The binder covered a patch of its target, a glyoxalase/fosfomycin resistance/dioxygenase domain-containing protein, made up of a short helix, the loop after it and the neighboring strands. Much of this surface was aromatic or otherwise nonpolar, with polar side chains at one end.

The target sequence: MTITTTTHLNFRGTARHALDFYQSVFGGQVTVATYGQFGMPEGVPGFDKVVFGQLDGAVSLMAYDIPGEDEQDPTTTAGTTRRDNGMTITDRTFFQSLRADSLDEVQRYWDGLAEGATVIEPLAASAWSAGFGMLTDRFGVTWVLDVA

The starting design, a 92-residue minibinder with three helices: SKEREKKLKEFKKKLKKSLKKTLKVAGKIYKKYGTEKDIEYYEEVKKILKKLYEKYVKKGDEAKAKKFLKLLIDFIVITAQFLAQALLRLQQ

Computed backbone of the complex, before any changes:
């Protein structure tokens, strides 16, 4: 029995930058197709924006730019998430959870993701893990990082 | 890295050359019936909508140009979604 899951991220003009960023953190292959390549006429706003995008690798993501909108700060839809006495308090329905075998590996991903991020819980040892941390990255995706 | 760069370059070449072919493959994966004709239909509709958009831009009819542009964008997104599904199948 084999199942897979792939997260689809919806941006408002920043999908290419987001995919390049995640490639810089996680590695893998980025493929992007634009609205122009799929038939949008030259000179129409959004011609160069992403109608289909993919990161294929250890972390698999798909992303696109929602049509018909000017480029917007992707953090405007990130919501509000905080930690309070070991509890996560959030208005979001999901986070991206990332688990690696060693603190060194988790630290590398954390350092990459943390550039320009809002830190919700600094990466540190806890009673349950050699490393736990939580942040919302500069593209508005909230990550939970944990050492297995 | 050098092998991944080569594969990416080859993939981009295939994408540019045969988006229509990729959409046909996606259609076959999802068909119970129909389907290859549905993809060909969508590509033909995009061509028609693009010509109508350009026609009414030249005529200065902003309302009709906007109408056909919106329809064209809808079909662009639909065909990109077929590509996404085909690529997910090919990567398994």
């Amino acid at each position: 029995m084999t199942i897979t899951t792939t997260t689809h991220l919806n941006f408002r003009g920043t999908a290419r930058h987001a995919l390049d960023f995640y490639q810089s953190v996680f590695g893998g292959q980025v493929t992007v197709a634009t609205y122009g390549q799929f038939g949008m006429p030259e000179g129409v706003p959004g011609f160069d924006k992403v109608v289909f995008g993919q990161l294929d690798g250890a972390v698999s993501l798909m992303a696109y730019d929602i049509p018909g909108e000017d480029e917007q700060d992707p953090t405007t839809t990130a919501g509000t998430t905080r930690r309070d006495n070991g509890m996560t308090i959030t208005d979001r329905t999901f986070f991206q959870s990332l688990r690696a075998d060693s603190l060194d590996e988790v630290q590398r991903y954390w350092d990459g993701l943390a550039e320009g991020a809002t830190v919700i819980e600094p990466l540190a040892a806890s009673a349950w893990s050699a490393g736990f941390g939580m942040l919302t990255d500069r593209f508005g995706v909230t990550w939970v990082l944990d050492v297995a | 890295s050098k092998e991944r760069e080569k594969k990416l370059k080859e993939f981009k070449k295939k994408l540019k050359k045969s988006l229509k072919k990729t959409l046909k493959v996606a259609g076959k994966i999802y068909k119970k019936y129909g389907t290859e004709k549905d993809i060909e239909y969508y590509e033909e509709v995009k061509k028609i909508l693009k010509k109508l958009y350009e026609k009414y831009v030249k005529k200065g009819d902003e309302a009709k140009a906007k109408k056909f542009l919106k329809l064209l964008i809808d079909f662009i997104v639909i065909t990109a979604q077929f590509l996404a599904q085909a690529l997910l199948r090919l990567q398994q």

All the structures and effects described here came from computer models, and none was checked in the lab.

At the start, the binder's third helix ran from target Pro41 and Val44, past Phe38 and Phe52, to Gln54 and Asp56, while its second helix met the target around Phe38 and Pro41. Every change below was made in the binder, and each variant was compared with the parent sequence, meaning the best design up to that point.

## Variant 1

K50L, L69R and I76V altered three contact residues. Lys50 had rested on target Pro41, Leu69 on Val44, and Ile76 on Tyr35, Phe38, Gly39 and Met40. Predicted engagement of the target waned sharply, and the variant had no reliable placement. Putting a charge on a nonpolar contact while trimming a central side chain may have cost too much packing.

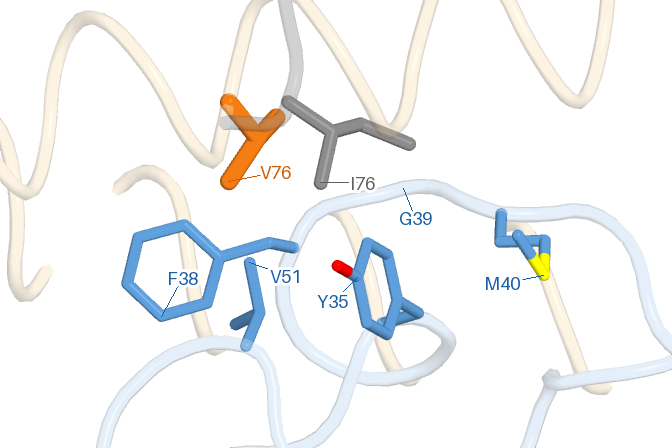
I76V laid onto the parent's pose by target Tyr35, Phe38, Gly39, Met40 and Val51, with the old side chain gray, the new one orange and target residues blue. Only one of the repeated predictions is pictured each time, with dashes for its possible hydrogen bonds; a bond that most other predictions lack is treated as absent in the text.

## Variant 2

L19W enlarged a leucine that grazed target Phe38, and K50E reversed the charge of the lysine on target Pro41. The predicted call was much worse, with no convincing bound structure. Tryptophan may have crowded the binder's helices, or glutamate's shorter chain may have covered the proline poorly.

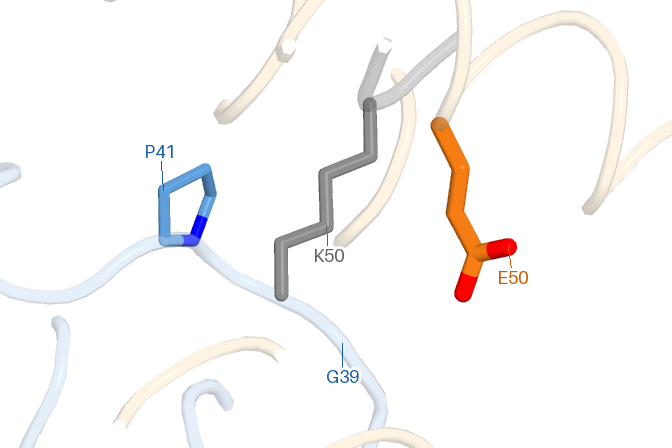
K50E laid onto the parent's pose near target Gly39 and Pro41.

## Variant 3

I76A, L83I and Q92N came next. Ile76 had sat against target Tyr35 and its neighbors, Leu83 had bridged Phe38 and Phe52, and Gln92 had hydrogen-bonded to Thr4. The short version was likely far worse binding, and the model could not settle on a pose. Alanine removes most of isoleucine's packing surface, a plausible cost, though the other changes also reshaped contacts.

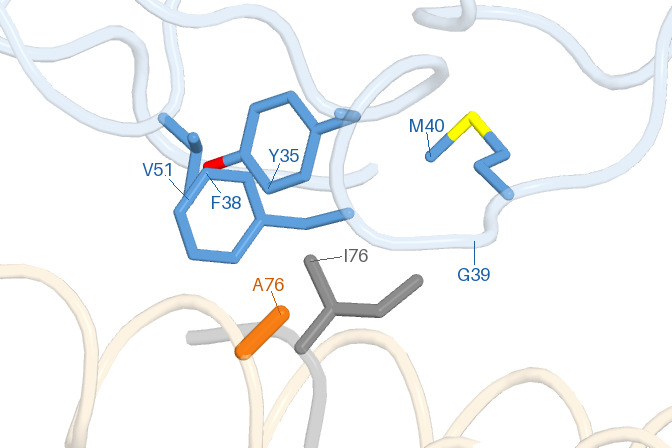
I76A with target Tyr35, Phe38, Gly39, Met40 and Val51.

## Variant 4

F11Y added a hydroxyl to a residue with no lasting target contact, and Q91H replaced the glutamine that hydrogen-bonded to target Gln54 and Asp56. I'd call this pair a heavy loser for predicted binding. Its position on the target became uncertain, perhaps because histidine's rigid ring could not reproduce glutamine's hydrogen bonds.

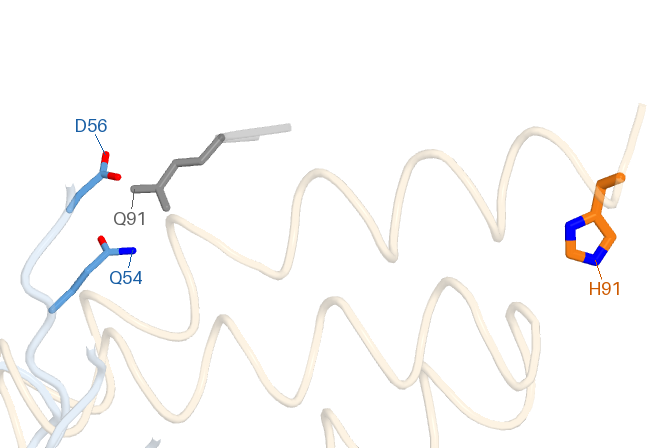
Q91H laid onto the parent's pose near target Gln54 and Asp56.

## Variant 5

I76M, A84V and L88M were all nonpolar swaps. Ile76 had lain on the target's helix and loop, Ala84 on Phe52, and Leu88 on Met62. The model flagged affinity as steeply down and offered no trustworthy pose. Shape may have mattered more than oiliness here, since methionine is flexible and valine needs more room than alanine.

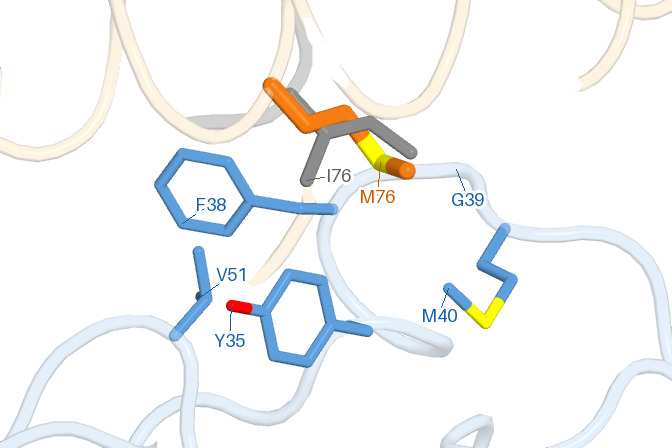
I76M with target Tyr35, Phe38, Gly39, Met40 and Val51.

## Variant 6

K50Q replaced the lysine on target Pro41, and L87P replaced a leucine on target Phe52. In the prediction, these changes seemed to hurt.

Gln50 hydrogen-bonded to the backbone of target Gly39, but Pro87 made no stable contact. Binder Leu83 also lost target Phe52, Gln91 lost its bond to Gln54, and Tyr53 lost Val44. Proline lacks the backbone hydrogen a helix relies on, so it probably distorted this end of the third helix.

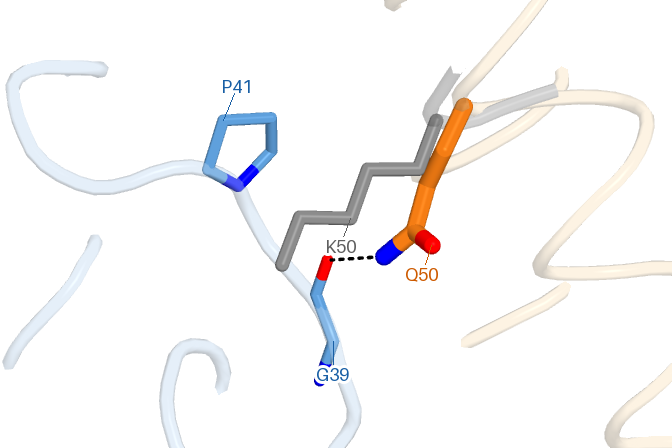
K50Q near target Gly39 and Pro41.

## Variant 7

F11V and L15M changed first-helix residues without steady target contacts, while K50V shortened the side chain on target Pro41. Modelled engagement of the target waned.

Positions 11 and 15 stayed out of the interface, and Val50 only brushed target Gly39. Binder Val77 gained target Tyr64, but Leu83 lost Phe52. Valine was probably too short to reach the proline, and the first-helix changes may have disturbed the binder's own packing.

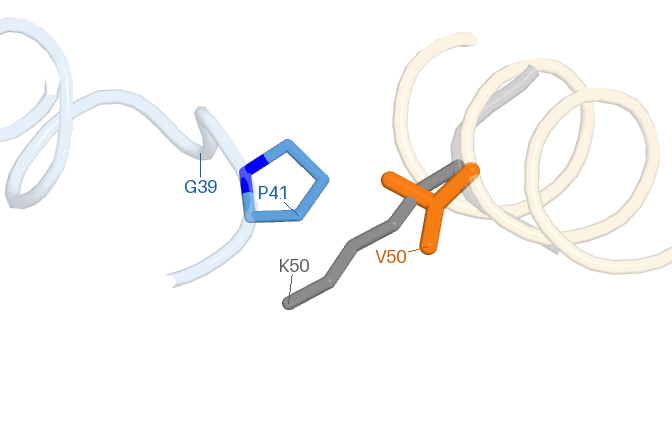
K50V near target Gly39 and Pro41.

## Variant 8

F11V returned alongside L87A and L88I. Phe11 had made no regular target contact, whereas Leu87 had covered target Phe52 and Leu88 had covered Met62. The computed call was far worse, with no dependable pose. Shrinking one leucine and reshaping its neighbor may have loosened the hold on the target's strands.

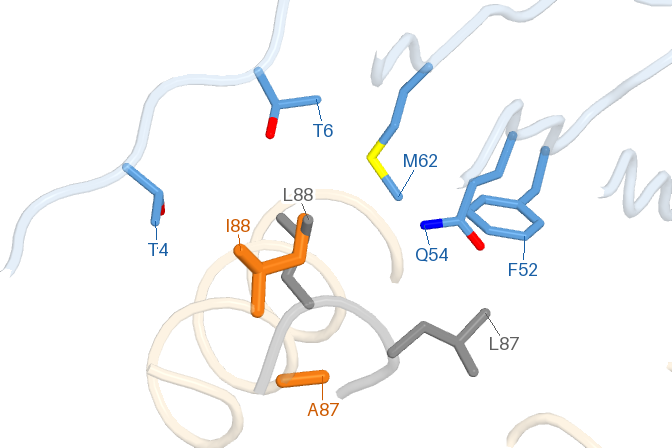
L88I and L87A laid onto the parent's pose by target Thr4, Thr6, Phe52, Gln54 and Met62.

## Variant 9

L15A trimmed a residue outside the interface, L69K replaced the leucine on target Val44, and A80E replaced the alanine tucked against target Phe38 and Val51. In short, binding was likely much worse, and no clear arrangement emerged. Burying a charge means stripping away its water, and these nonpolar partners presumably offered little in return.

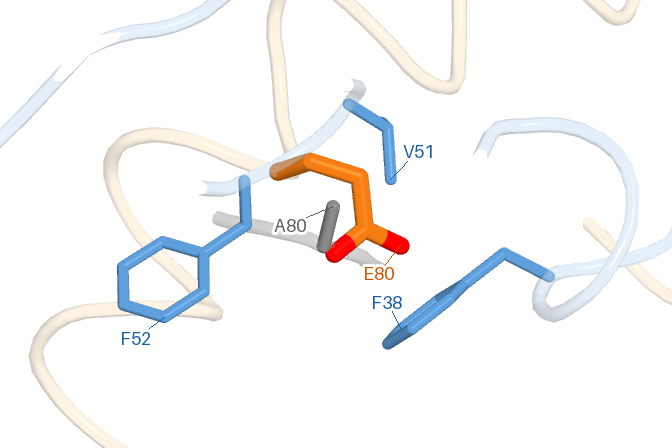
A80E with target Phe38, Val51 and Phe52.

## Variant 10

L8V, L69D and I73Y were made together. Leu8 had lacked a steady target partner, Leu69 had touched target Val44, and Ile73 had lain against Met40 and Pro67. I'd call this set a big loser for expected binding. The model could not place it with confidence. Aspartate makes a poor partner for valine, and tyrosine may have been too bulky beside the loop.

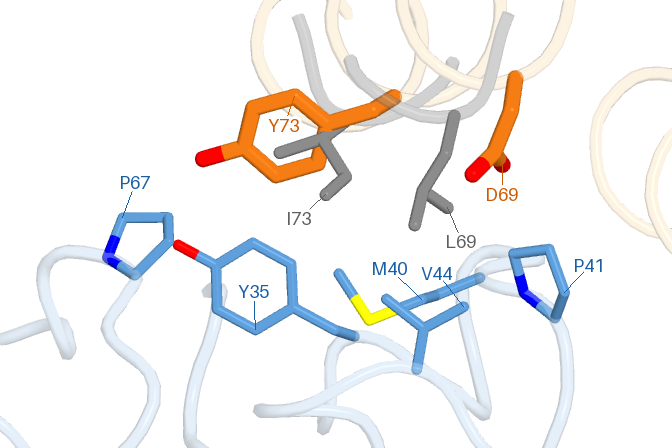
I73Y and L69D with target Tyr35, Met40, Pro41, Val44 and Pro67.

## Variant 11

F11W and L15V altered two residues outside the interface, and A80D changed the alanine facing target Phe38 and Val51. Predicted affinity was flagged as far down, and the pose was unresolved. As with glutamate, an acid at position 80 probably sat badly on this nonpolar spot, although the first-helix changes may have contributed.

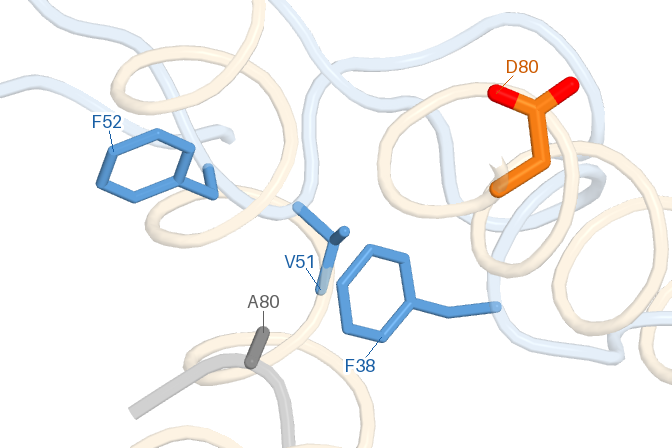
A80D laid onto the parent's pose by target Phe38, Val51 and Phe52.

## Variant 12

L8F came with K46Y and K50L. Leu8 had no stable target contact, Lys46 had hydrogen-bonded to the backbone of target Phe38, and Lys50 had leaned on Pro41. These changes seemed to hurt modelled binding.

The binder took a different pose, in which none of the three new residues kept hold of the target. The lysines may have helped set the original orientation.

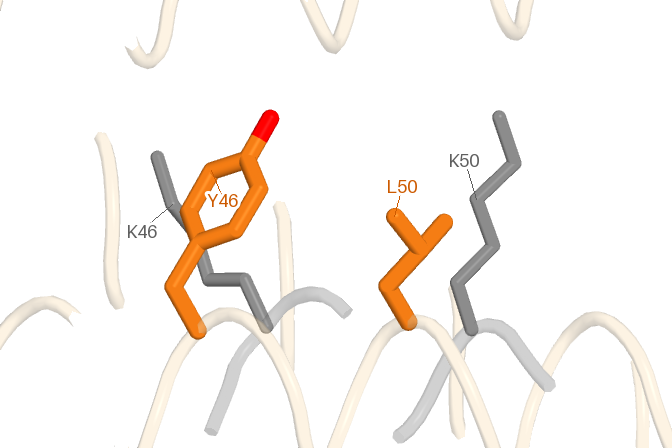
K50L and K46Y, with the old binder laid onto the new pose and no target residue close enough to draw.

## Variant 13

K50R kept the positive charge beside target Pro41, and A80Y put a ring where alanine had met target Phe38 and Val51. Computed engagement fell away sharply, leaving no credible pose. Together with the glutamate and aspartate variants, this suggested that position 80 had little spare room, though it was never changed alone.

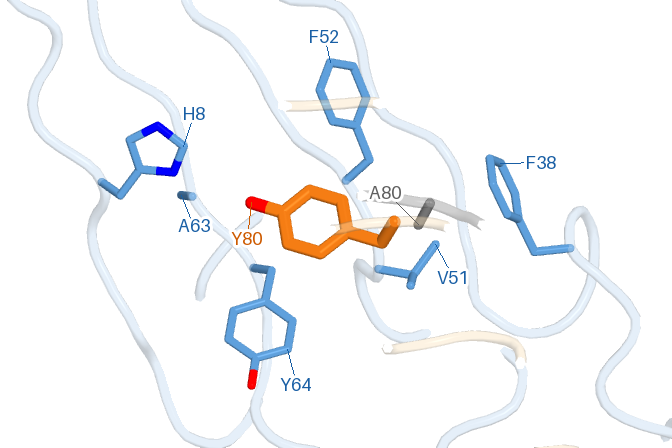
A80Y with target His8, Phe38, Val51, Phe52, Ala63 and Tyr64.

## Variant 14

R4M changed a residue outside the interface. With it came I76V, at the isoleucine spanning target Tyr35, Phe38, Gly39 and Met40, and L83E, at the leucine between target Phe38 and Phe52. The predicted call was worse.

The pose shifted, Val76 lost target Tyr35, and Glu83 kept only Phe38. Binder Tyr53 left target Pro41 and Val44, and Ile73 traded Pro67 for Val44. New contacts from binder Ala84 to target Phe38 and from Gln85 to Phe52 apparently did not make up for the shorter side chain and the charge beside an aromatic ring. The starting design was still the parent sequence.

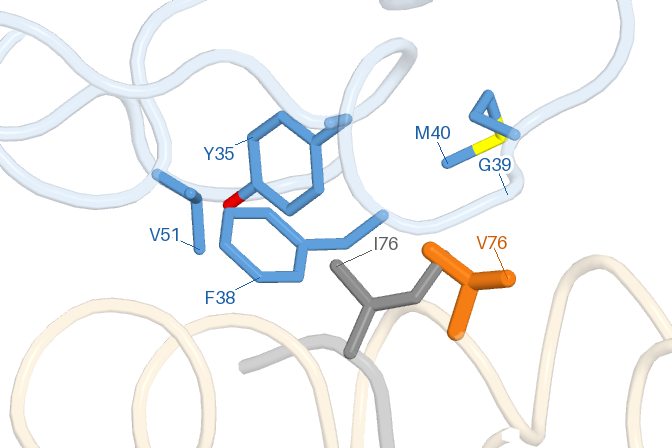
I76V with target Tyr35, Phe38, Gly39, Met40 and Val51.

## Variant 15

I29L and K51E changed residues with no steady target contact, and A84S added a hydroxyl to the alanine on target Phe52. The short version was likely far better binding, and all three changes went into the new parent sequence.

The pose shifted and brought in the first helix. Leu29 packed against target Phe38, Lys14 hydrogen-bonded to the backbone of target Glu42, and Ser18 bonded to the backbone of target Gly39 while touching Pro41. Ser84 stayed on target Phe52, and Glu51 remained out of contact. In the second helix, Lys46 lost its hydrogen bond and Tyr53 left target Pro41 and Val44.

The gain plausibly came from the first helix enclosing the target's Phe38 and pairing with the loop's exposed backbone. No single change could be credited with the shift.

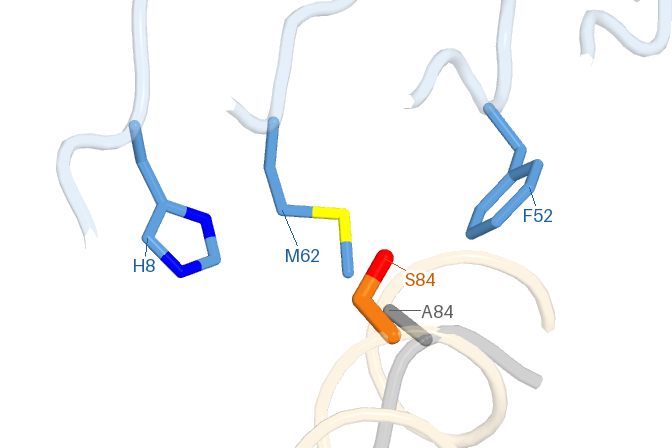
A84S with target His8, Phe52 and Met62.

## Variant 16

K14R, K21Y and I76L were made in the new parent sequence. Lys14 had bonded to the backbone of target Glu42, and Lys21 to that of Gly36 while lying along Gln37 and Gly39. Ile76 had covered target Phe38, Gly39 and Met40. I'd call this variant a major loser for predicted binding.

Arg14 only skimmed target Pro41 and Glu42, Tyr21 lay on Phe38 and Gly39, and Leu76 kept the same partners. Both lysine hydrogen bonds were gone, which was the likeliest cost.

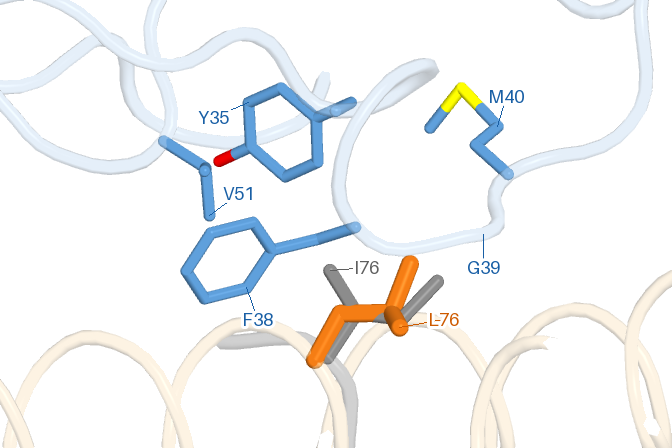
I76L with target Tyr35, Phe38, Gly39, Met40 and Val51.

## Variant 17

S18F, L69V and L87Q came together. Ser18 had bonded to the backbone of target Gly39 and touched Pro41, Leu69 had covered Pro41 and Val44, and Leu87 had met Phe52. The model marked affinity as strongly down.

Phe18 lay across target Gly39, Met40 and Pro41 but had no hydroxyl to bond with, while Val69 and Gln87 fell out of contact. Binder Ile76 gained target Tyr35, yet Lys14 and Lys21 lost their backbone bonds, and Lys21 left Gln37. The bulky ring may have propped the first helix away from the loop.

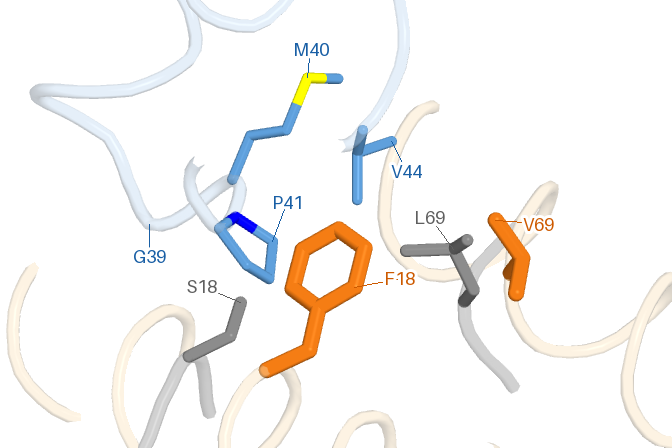
S18F and L69V with target Gly39, Met40, Pro41 and Val44.

## Variant 18

T22V replaced a threonine that grazed target Phe38 and Gly39, and L87V shortened the leucine on target Phe52. These changes seemed to help predicted binding, and both were carried into the parent sequence.

Val22 packed against target Gly39, Val87 kept Phe52, and Ile76 picked up Tyr35. Swapping threonine's hydroxyl for a methyl probably suited the close approach to glycine. At position 87, valine preserved a contact that proline and glutamine had lost, though its share of the gain was unknown.

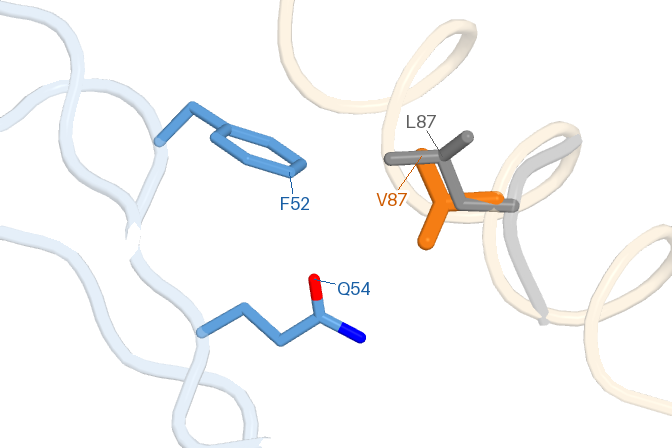
L87V with target Phe52 and Gln54.

## Variant 19

L19Y and K20D altered residues without lasting target contacts, and V25I enlarged a valine on target Phe38. Predicted engagement persisted essentially unchanged, so the parent sequence was kept.

Tyr19 and Asp20 stayed out of the interface, and Ile25 still rested on target Phe38. The extra carbon apparently added little to an existing contact.

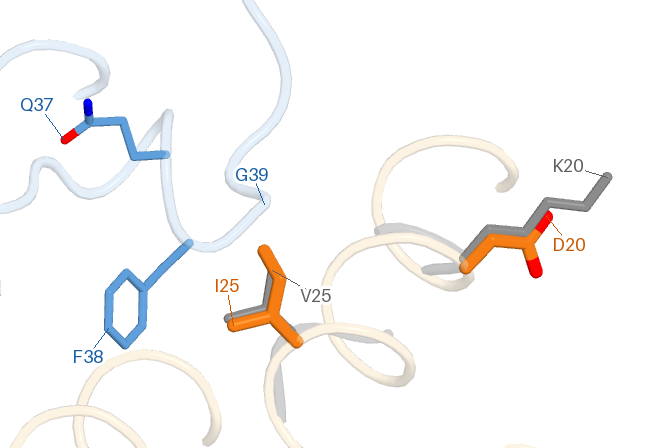
V25I and K20D with target Gln37, Phe38 and Gly39.

## What this target wants

The best design was variant 18, which carried T22V, I29L, K51E, A84S and L87V. It was predicted to bind far better than the start, with a confidently modelled interface.

Its sequence: SKEREKKLKEFKKKLKKSLKKVLKVAGKLYKKYGTEKDIEYYEEVKKILKELYEKYVKKGDEAKAKKFLKLLIDFIVITAQFLSQAVLRLQQ

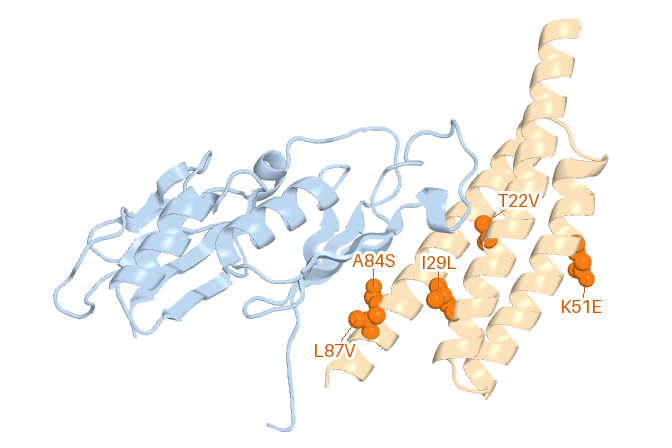
The whole final complex, with the target pale blue, the binder pale orange and side chains that differ from the start as orange spheres.

The predictions favored enclosing target Phe38 between two helices, using binder Val25 and Leu29 on one side and Ile76, Thr79 and Ala80 on the other. Along the target's helix and loop, they favored hydrogen bonds to the backbone from binder Lys14, Ser18 and Lys21, supported by nonpolar packing from Val22, Leu69, Ile73 and Val77. Over the strands, binder Leu83, a small Ser84 and a compact Val87 covered target Phe52, Leu88 met Thr6 and Met62, and Gln91 bonded to Gln54 and Asp56.

The models disfavored variants with charges at binder positions 69, 80 or 83, rings at 18, 21, 73 or 80, proline in the third helix, or a replacement for Ile76. Because the changes always came in groups, these preferences remain inferences. Overall, the predictions favored closely fitted nonpolar side chains on the target's aromatic rings, with hydrogen-bond donors placed where its backbone was exposed.